A phenylalanine on a helix, with a second phenylalanine beside it and valines and prolines nearby, marked the site on this target, a beta-ketoacyl synthase N-terminal domain-containing protein from Kribbella sandramycini. The binder was an 81-residue miniprotein. All structures and binding effects described here came from computation, not from experiment.

Target sequence: MIEVHDLIVLAEGRWPEPGDDVPPGVPGFIGSAFSPLAAAAAGRCLERTPEAAGATGIVLETAGDRDSATQVAELVAAGKRVGPLWFFQSVPNSIAGWIAARWDLRGPVVCVTDGGTDEAALLIGDGDADRVLIVQVEADQAFARIVTAGDEL

Starting binder: GVEVLPFAVLPAPEVERKLEVYSTVEVTPEEVERIVEEVREALEGFDLLNVLIPQEHKGWITVDVLAQKDGEVRFFKVRIR

In silico complex, binder last:
């Protein structure tokens, strides 16, 4: 059995692009540039995306928010309660959910450490989303792509 | 099944405190207990500090966990069915 599975890219966005500086802040995400980078790349990508019917999911691919995690570790080391503000902003599910809410992405919200394109393909192939915004966040930059199903042969 | 993916490892002295569980969706106390028990089994030897329970997808949830062991604090993603 041969199964052919393509994705086509509808738009891309990144932060930084030429001329960029610090990404805009995101309310409630004050511990690092991680979440502002994710949101800025996502917003830029979505701004470039043609309107379409159907559910759009998000897949956030990242090794994690090291700077926020460091601040959480400092609270733990000081014997302090981490609390919802610091814990919530330090985990990838939170910014993925914020992006989905901000841009009305009504499909699945998923975070992975790798394989984000494969995860997006599964979501689309299973019918859980018509399109998926894939956001990859690194230490000082983020890349976003919005993808949909290509033709099968 | 259970899949455990560490995404940060940081030095920190161990502390004693109660586990705090958060959820972005409505969950029953029974579901919370089940999920926490599965996380504890997956992370044997770790003291759990914080857990965030997200919306399930296809019968799976990917739980964000802050836990400590042997003078380190770690963040995990624990995938539970």
């Amino acid at each position: 059995m041969i199964e052919v599975h393509d994705l086509i890219v509808l738009a891309e966005g990144r932060w930084p692009e030429p001329g960029d500086d610090v990404p805009p802040g995101v309310p409630g995400f004050i511990g690092s540039a991680f979440s502002p980078l994710a949101a800025a790349a996502a917003g830029r990508c979505l701004e470039r995306t043609p309107e379409a019917a159907g559910a759009t999911g998000i897949v956030l691919e990242t090794a994690g928010d090291r700077d926020s995690a460091t601040q959480v570790a400092e609270l733990v080391a000081a014997g302090k309660r981490v609390g919802p503000l610091w814990f919530f902003q330090s985990v990838p599910n939170s910014i993925a959910g914020w992006i989905a809410a901000r841009w009305d992405l009504r499909g699945p919200v998923v975070c992975v450490t790798d394989g984000g394109t494969d995860e997006a393909a599964l979501l689309i192939g299973d019918g859980d989303a018509d399109r998926v915004l894939i956001v990859q966040v690194e230490a000082d930059q983020a890349f976003a792509r919005i993808v949909t199903a290509g033709d099968e042969l | 099944g259970v899949e455990v993916l560490p995404f940060a490892v940081l030095p920190a002295p161990e502390v004693e405190r109660k586990l705090e569980v958060y959820s972005t969706v409505e969950v029953t106390p029974e579901e919370v207990e089940r999920i926490v028990e599965e996380v504890r089994e997956a992370l044997e030897g770790f003291d759990l500090l914080n857990v965030l329970i997200p919306q399930e997808h296809k019968g799976w949830i990917t739980v964000d966990v802050l836990a400590q062991k042997d003078g380190e604090v770690r963040f995990f993603k624990v995938r539970i069915r």

Each step mutated the reference, meaning the best design up to that point, and was compared with it.

Leu5→Phe, Arg17→Asn, Tyr22→Lys and Phe75→Leu were together expected to weaken binding greatly. The variant could not be placed reliably on the target. In the reference, binder Phe75 lay against target Ala69, Val72, Phe87, Ser90 and Val91, binder Tyr22 against target Pro84 and Phe87, and binder Arg17 hydrogen-bonded to the target's Lys80 backbone. Removing both rings from a largely nonpolar surface was a plausible cause, though no mutation was isolated.

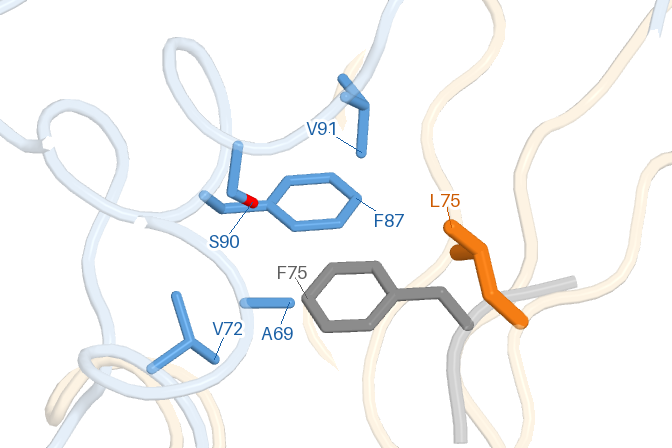
Phe75→Leu laid onto the earlier pose by target Ala69, Val72, Phe87, Ser90 and Val91, with the old side chain gray, the new one orange and target residues blue. Only one of the repeated predictions is pictured each time, with dashes for its possible hydrogen bonds; a bond that most other predictions lack is treated as absent in the text.

Judged against the reference, Pro13→Val with Leu52→Met conferred diminished predicted binding. No dependable pose emerged. Binder Pro13 had rested on target Ala77, and binder Leu52 on target Phe87 and Phe88. Both replacements were still nonpolar, so shape or added flexibility may have been the problem.

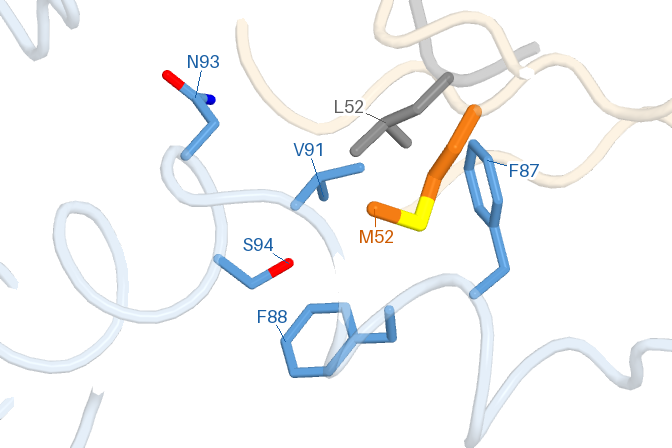
Leu52→Met near target Phe87, Phe88, Val91, Asn93 and Ser94.

In the modelled complex, the combination of Thr24→Lys, His57→Tyr and Lys77→Gln was affinity-enhancing, and it became the reference. Binder Tyr57 kept histidine's contact with target Pro108 and also reached Asp128, hydrogen-bonding to its backbone. Binder Lys24 leaned on target Phe88, which threonine had only grazed, while binder Gln77 eased away from target Cys111. Binder Thr62 lost its backbone hydrogen bond to target Asn93. Tyrosine's longer reach may have helped, but the credit was shared.

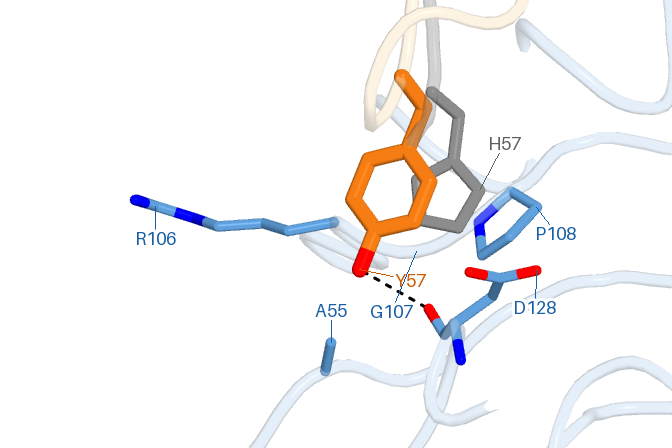
His57→Tyr, the old binder laid onto the new pose, near target Ala55, Arg106, Gly107, Pro108 and Asp128.

The bottom line on Asn50→Phe, Tyr57→Glu and Gln77→Trp was much poorer predicted binding. The model found no trustworthy placement. Binder Asn50 had hydrogen-bonded to the target's Val82 backbone, which a phenylalanine side chain cannot do. Glutamate put a negative charge where binder Tyr57 had met target Asp128, and tryptophan added bulk near target Asn93 and Cys111. Any of these could have hurt.

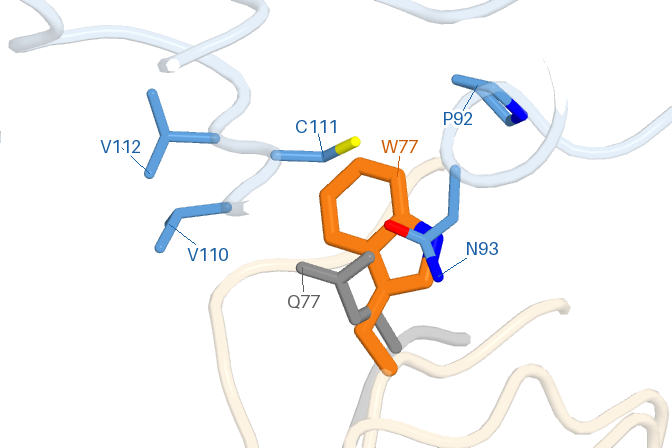
Gln77→Trp near target Pro92, Asn93, Val110, Cys111 and Val112.

Leu5→Gln with Glu14→Asp was a probable improvement in predicted binding, and both were carried forward. On the binder's first strand, Leu5 had only brushed target Cys111, Val112 and Thr113. Gln5 packed against Val112 and Thr113 and hydrogen-bonded to the Cys111 and Thr113 backbone and the Thr113 side chain. An amide suits exposed backbone, and binder position 14 had no lasting contact before or after, so glutamine was the likelier contributor.

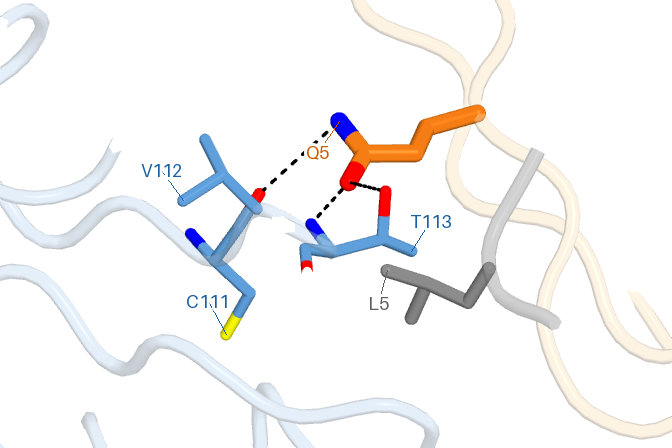
Leu5→Gln, the old binder laid onto the new pose, beside target Cys111, Val112 and Thr113.

Pro11→Ile with Asp64→Val was expected to weaken binding sharply. Binder position 11 lost a faint contact with target Ala73, as binder Val73 lost its packing there. Binder Val64 met target Val91 and Asn93 just as aspartate had, and binder Gln77 even gained hydrogen bonds. The contacts did not explain so large a drop.

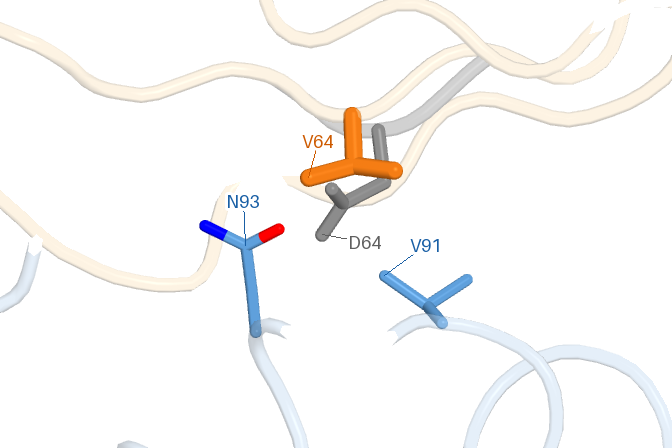
Asp64→Val beside target Val91 and Asn93.

Against the reference, Pro11→Gln, Phe75→Lys, Gln77→Met and Arg79→Ile conferred greatly diminished predicted binding. No pose was convincing. Binder positions 11, 77 and 79 had touched the target only lightly, whereas binder Phe75 had been seated among target Ala69, Val72, Ser90 and Val91. A charge in that mostly nonpolar patch was the leading suspect.

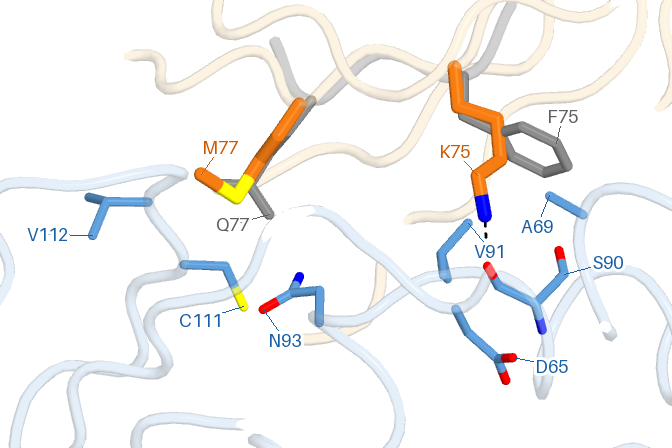
Phe75→Lys and Gln77→Met near target Asp65, Ala69, Ser90, Val91, Asn93, Cys111 and Val112.

For the modelled complex, Leu52→Phe alone was an affinity-reducing change. The new ring on the binder's third strand met the same target residues as leucine, Phe87 and Phe88, and hydrogen bonds were gained elsewhere. The contacts thus gave no clear reason, although the earlier methionine variant also fitted a preference for leucine's compact, branched shape.

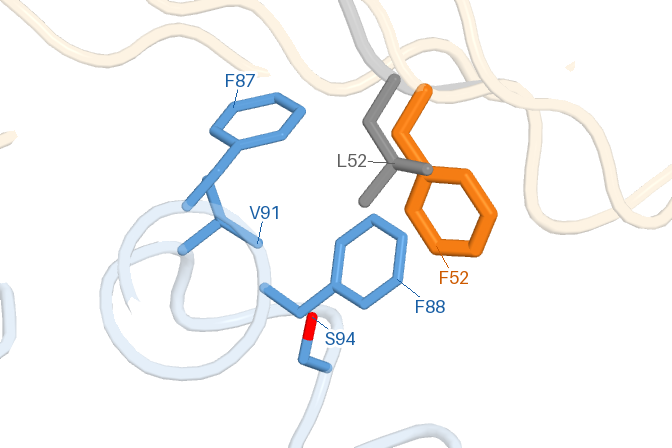
Leu52→Phe near target Phe87, Phe88, Val91 and Ser94.

For Val9→Asn, Pro13→Tyr and Val73→Phe, the bottom line was far poorer predicted binding. The binder's position became uncertain. Binder Pro13 had sat on target Ala77 and binder Val73 on target Ala73 and Val76, while binder Val9 had merely skimmed target Arg66. Large rings may have crowded a helix face that small residues had approached closely.

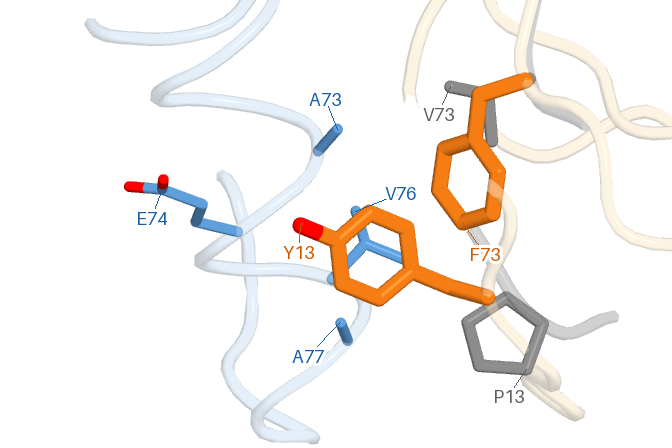
Pro13→Tyr and Val73→Phe along target Ala73, Glu74, Val76 and Ala77.

Asn50→Glu was a probable impairment, and a large one in the prediction. Binder Glu50 still touched target Phe87 and now packed against Val82, but its backbone hydrogen bond moved from target Val82 to Gly83. Binder Tyr22 also lost contact with target Phe88. The new bond probably could not repay the cost of a longer, charged side chain in nonpolar surroundings.

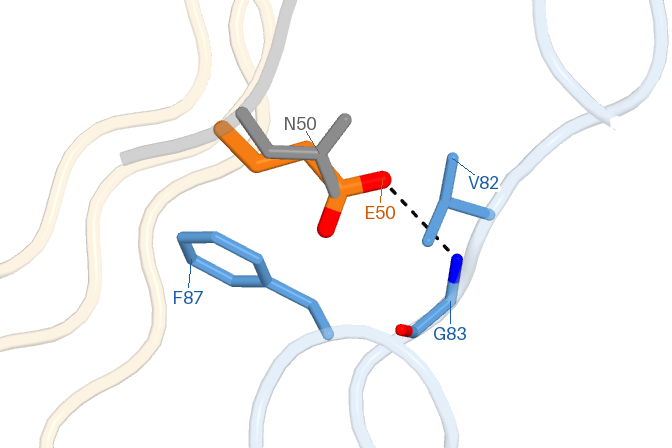
Asn50→Glu beside target Val82, Gly83 and Phe87.

Pro13→Phe, Arg17→Leu and Val65→Ile were expected to weaken binding severely. The variant had no reliable placement. It gave up binder Arg17's hydrogen bond to the target's Lys80 backbone and enlarged binder Val65, which had scarcely reached target Phe87. It was also another replacement of binder Pro13, by target Ala77, to coincide with an uncertain pose, hinting that proline helped shape this loop.

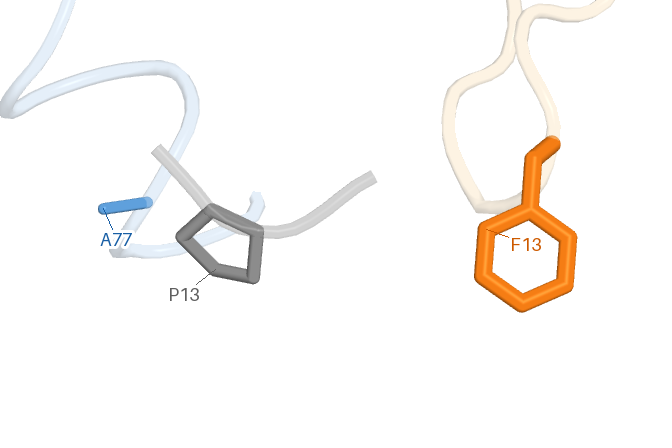
Pro13→Phe laid onto the earlier pose beside target Ala77.

Judged against the reference, Ala12→Val, Arg17→Gln and Val51→Ala conferred much diminished predicted binding. Binder Val12 extended alanine's contact with target Val76 to Ala73 and Ala77. Binder Gln17, however, lost the hydrogen bond and only brushed target Lys80, Arg81 and Val82. Binder position 51 stayed marginal to target Phe87. The loosened loop, or weaker packing inside the binder, may have outweighed the valine's added contact.

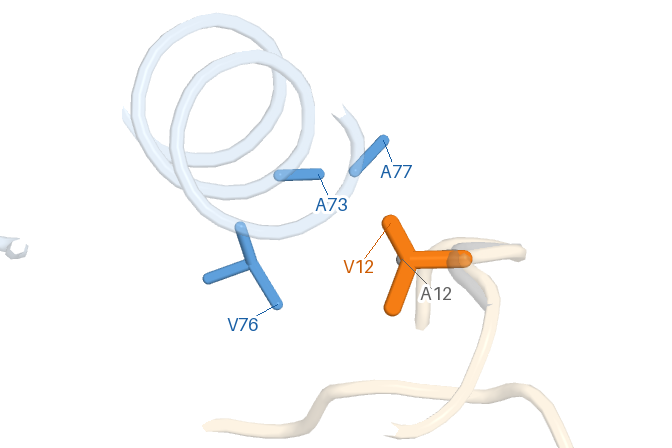
Ala12→Val against target Ala73, Val76 and Ala77.

In the modelled complex, Phe75→Tyr was affinity-reducing. On the binder's fifth strand, phenylalanine had engaged target Ala69, Val72, Ser90 and Val91, but tyrosine kept only Val91. Since a hydroxyl was the sole difference, the patch apparently offered it neither room nor a partner.

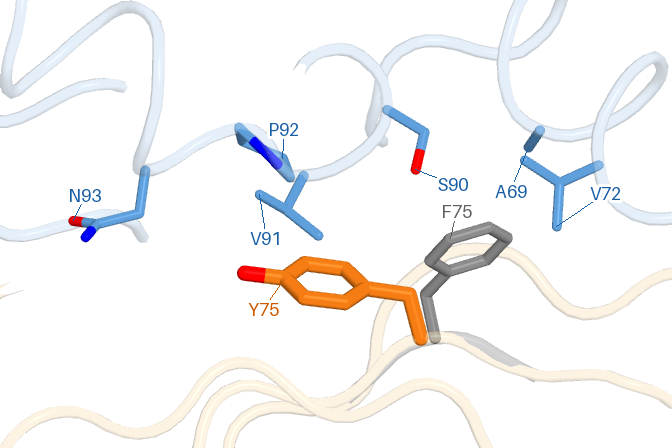
Phe75→Tyr among target Ala69, Val72, Ser90, Val91, Pro92 and Asn93.

The bottom line on Ala12→Val, Glu16→Pro, Val32→Thr and Tyr57→Gly was poorer predicted binding. Binder Val12 again spanned target Ala73, Val76 and Ala77, though its neighbours Pro13 and Val15 came off that helix. Binder positions 16 and 32 stayed clear of the target. Glycine gave up binder Tyr57's packing on target Gly107 and Pro108 and its bond to the Asp128 backbone, a plausible source of the decline.

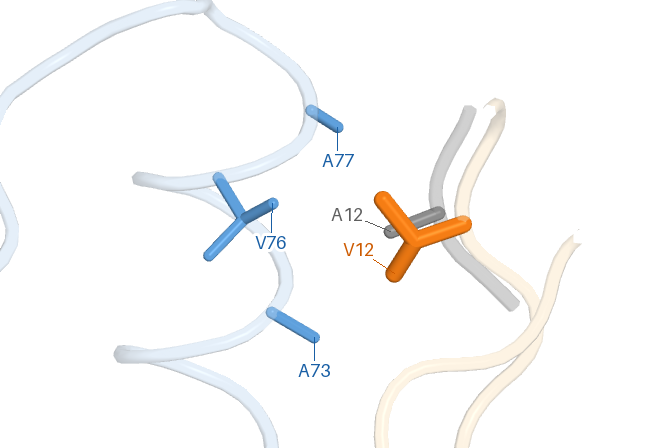
Ala12→Val beside target Ala73, Val76 and Ala77.

Pro54→Ser was a probable improvement in predicted binding and entered the reference. Binder Ser54 touched target Asn93 less than proline had, and binder Lys24 left target Phe88. In exchange, binder Gln55 and Lys58 hydrogen-bonded to the backbone of target Gly107 and Gly127, respectively, and binder Phe75 regained target Phe87. The benefit seemed indirect, as though removing the rigid proline let the strand settle.

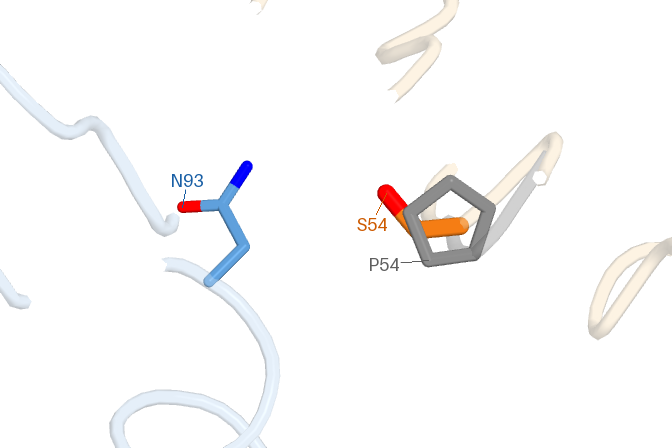
Pro54→Ser beside target Asn93.

Ala8→Pro, Val9→Ser, Ala12→Val and Arg17→Leu were expected to improve binding, and all were kept. Binder Pro8 settled on target Ala63, Ser9 had no persistent contact, and Val12 covered target Ala73, Val76 and Ala77. Binder Leu17 traded arginine's hydrogen bond for packing against target Val76, Gly79 and Lys80. Binder Pro13 left target Ala77, and binder Asn50 lost its bond to target Val82. Broader nonpolar contact may explain the gain, but Val12 and Leu17 had each appeared in weaker variants, so their value probably depended on the accompanying mutations.

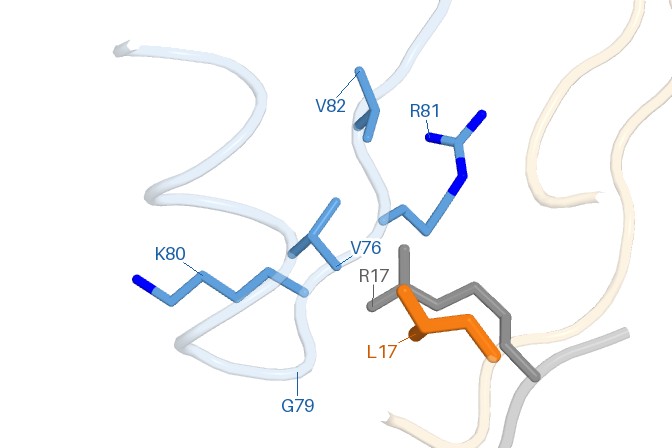
Arg17→Leu near target Val76, Gly79, Lys80, Arg81 and Val82.

This design was the best overall, with a confidently modelled interface and far better predicted binding than the start.

Final binder: GVEVQPFPSLPVPDVELKLEVYSKVEVTPEEVERIVEEVREALEGFDLLNVLISQEYKGWITVDVLAQKDGEVRFFQVRIR

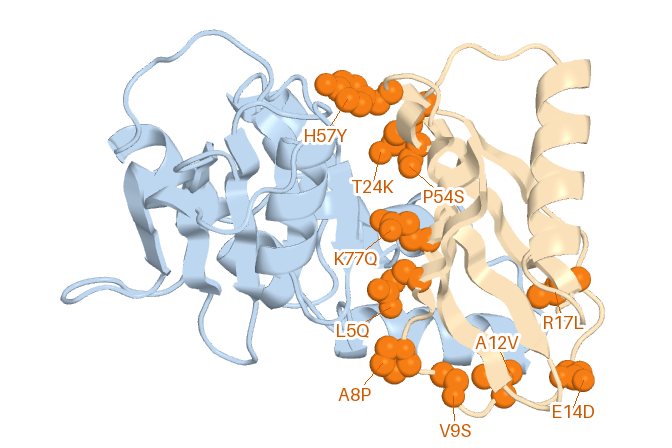
The whole final complex, with the target pale blue, the binder pale orange and side chains that differ from the start as orange spheres.

The predictions favored a closely fitted, mostly nonpolar centre around target Phe87, Phe88 and Val91, supplied by binder Tyr22, Leu52, Leu66 and Phe75. Single mutations supported phenylalanine over tyrosine at binder position 75, leucine over phenylalanine at 52, neutral asparagine over glutamate at 50, and serine over proline at 54.

With less certainty, since these changes came in groups, they favored modest nonpolar side chains along the target helix bearing Ala73, Val76 and Ala77, such as binder Val12 and Leu17, with Pro13 retained. The target's exposed backbone suited hydrogen-bonding side chains: binder Gln5 at target Thr113, Gln77 at Cys111, Gln55 at Gly107 and Val109, and Tyr57 at Asp128. Binder Glu20 formed a salt bridge with target Arg81 in both the first and final designs but was never varied. The predictions argued against new charge or extra bulk in the centre, large rings against the helix, and removal of the tyrosine at binder position 57.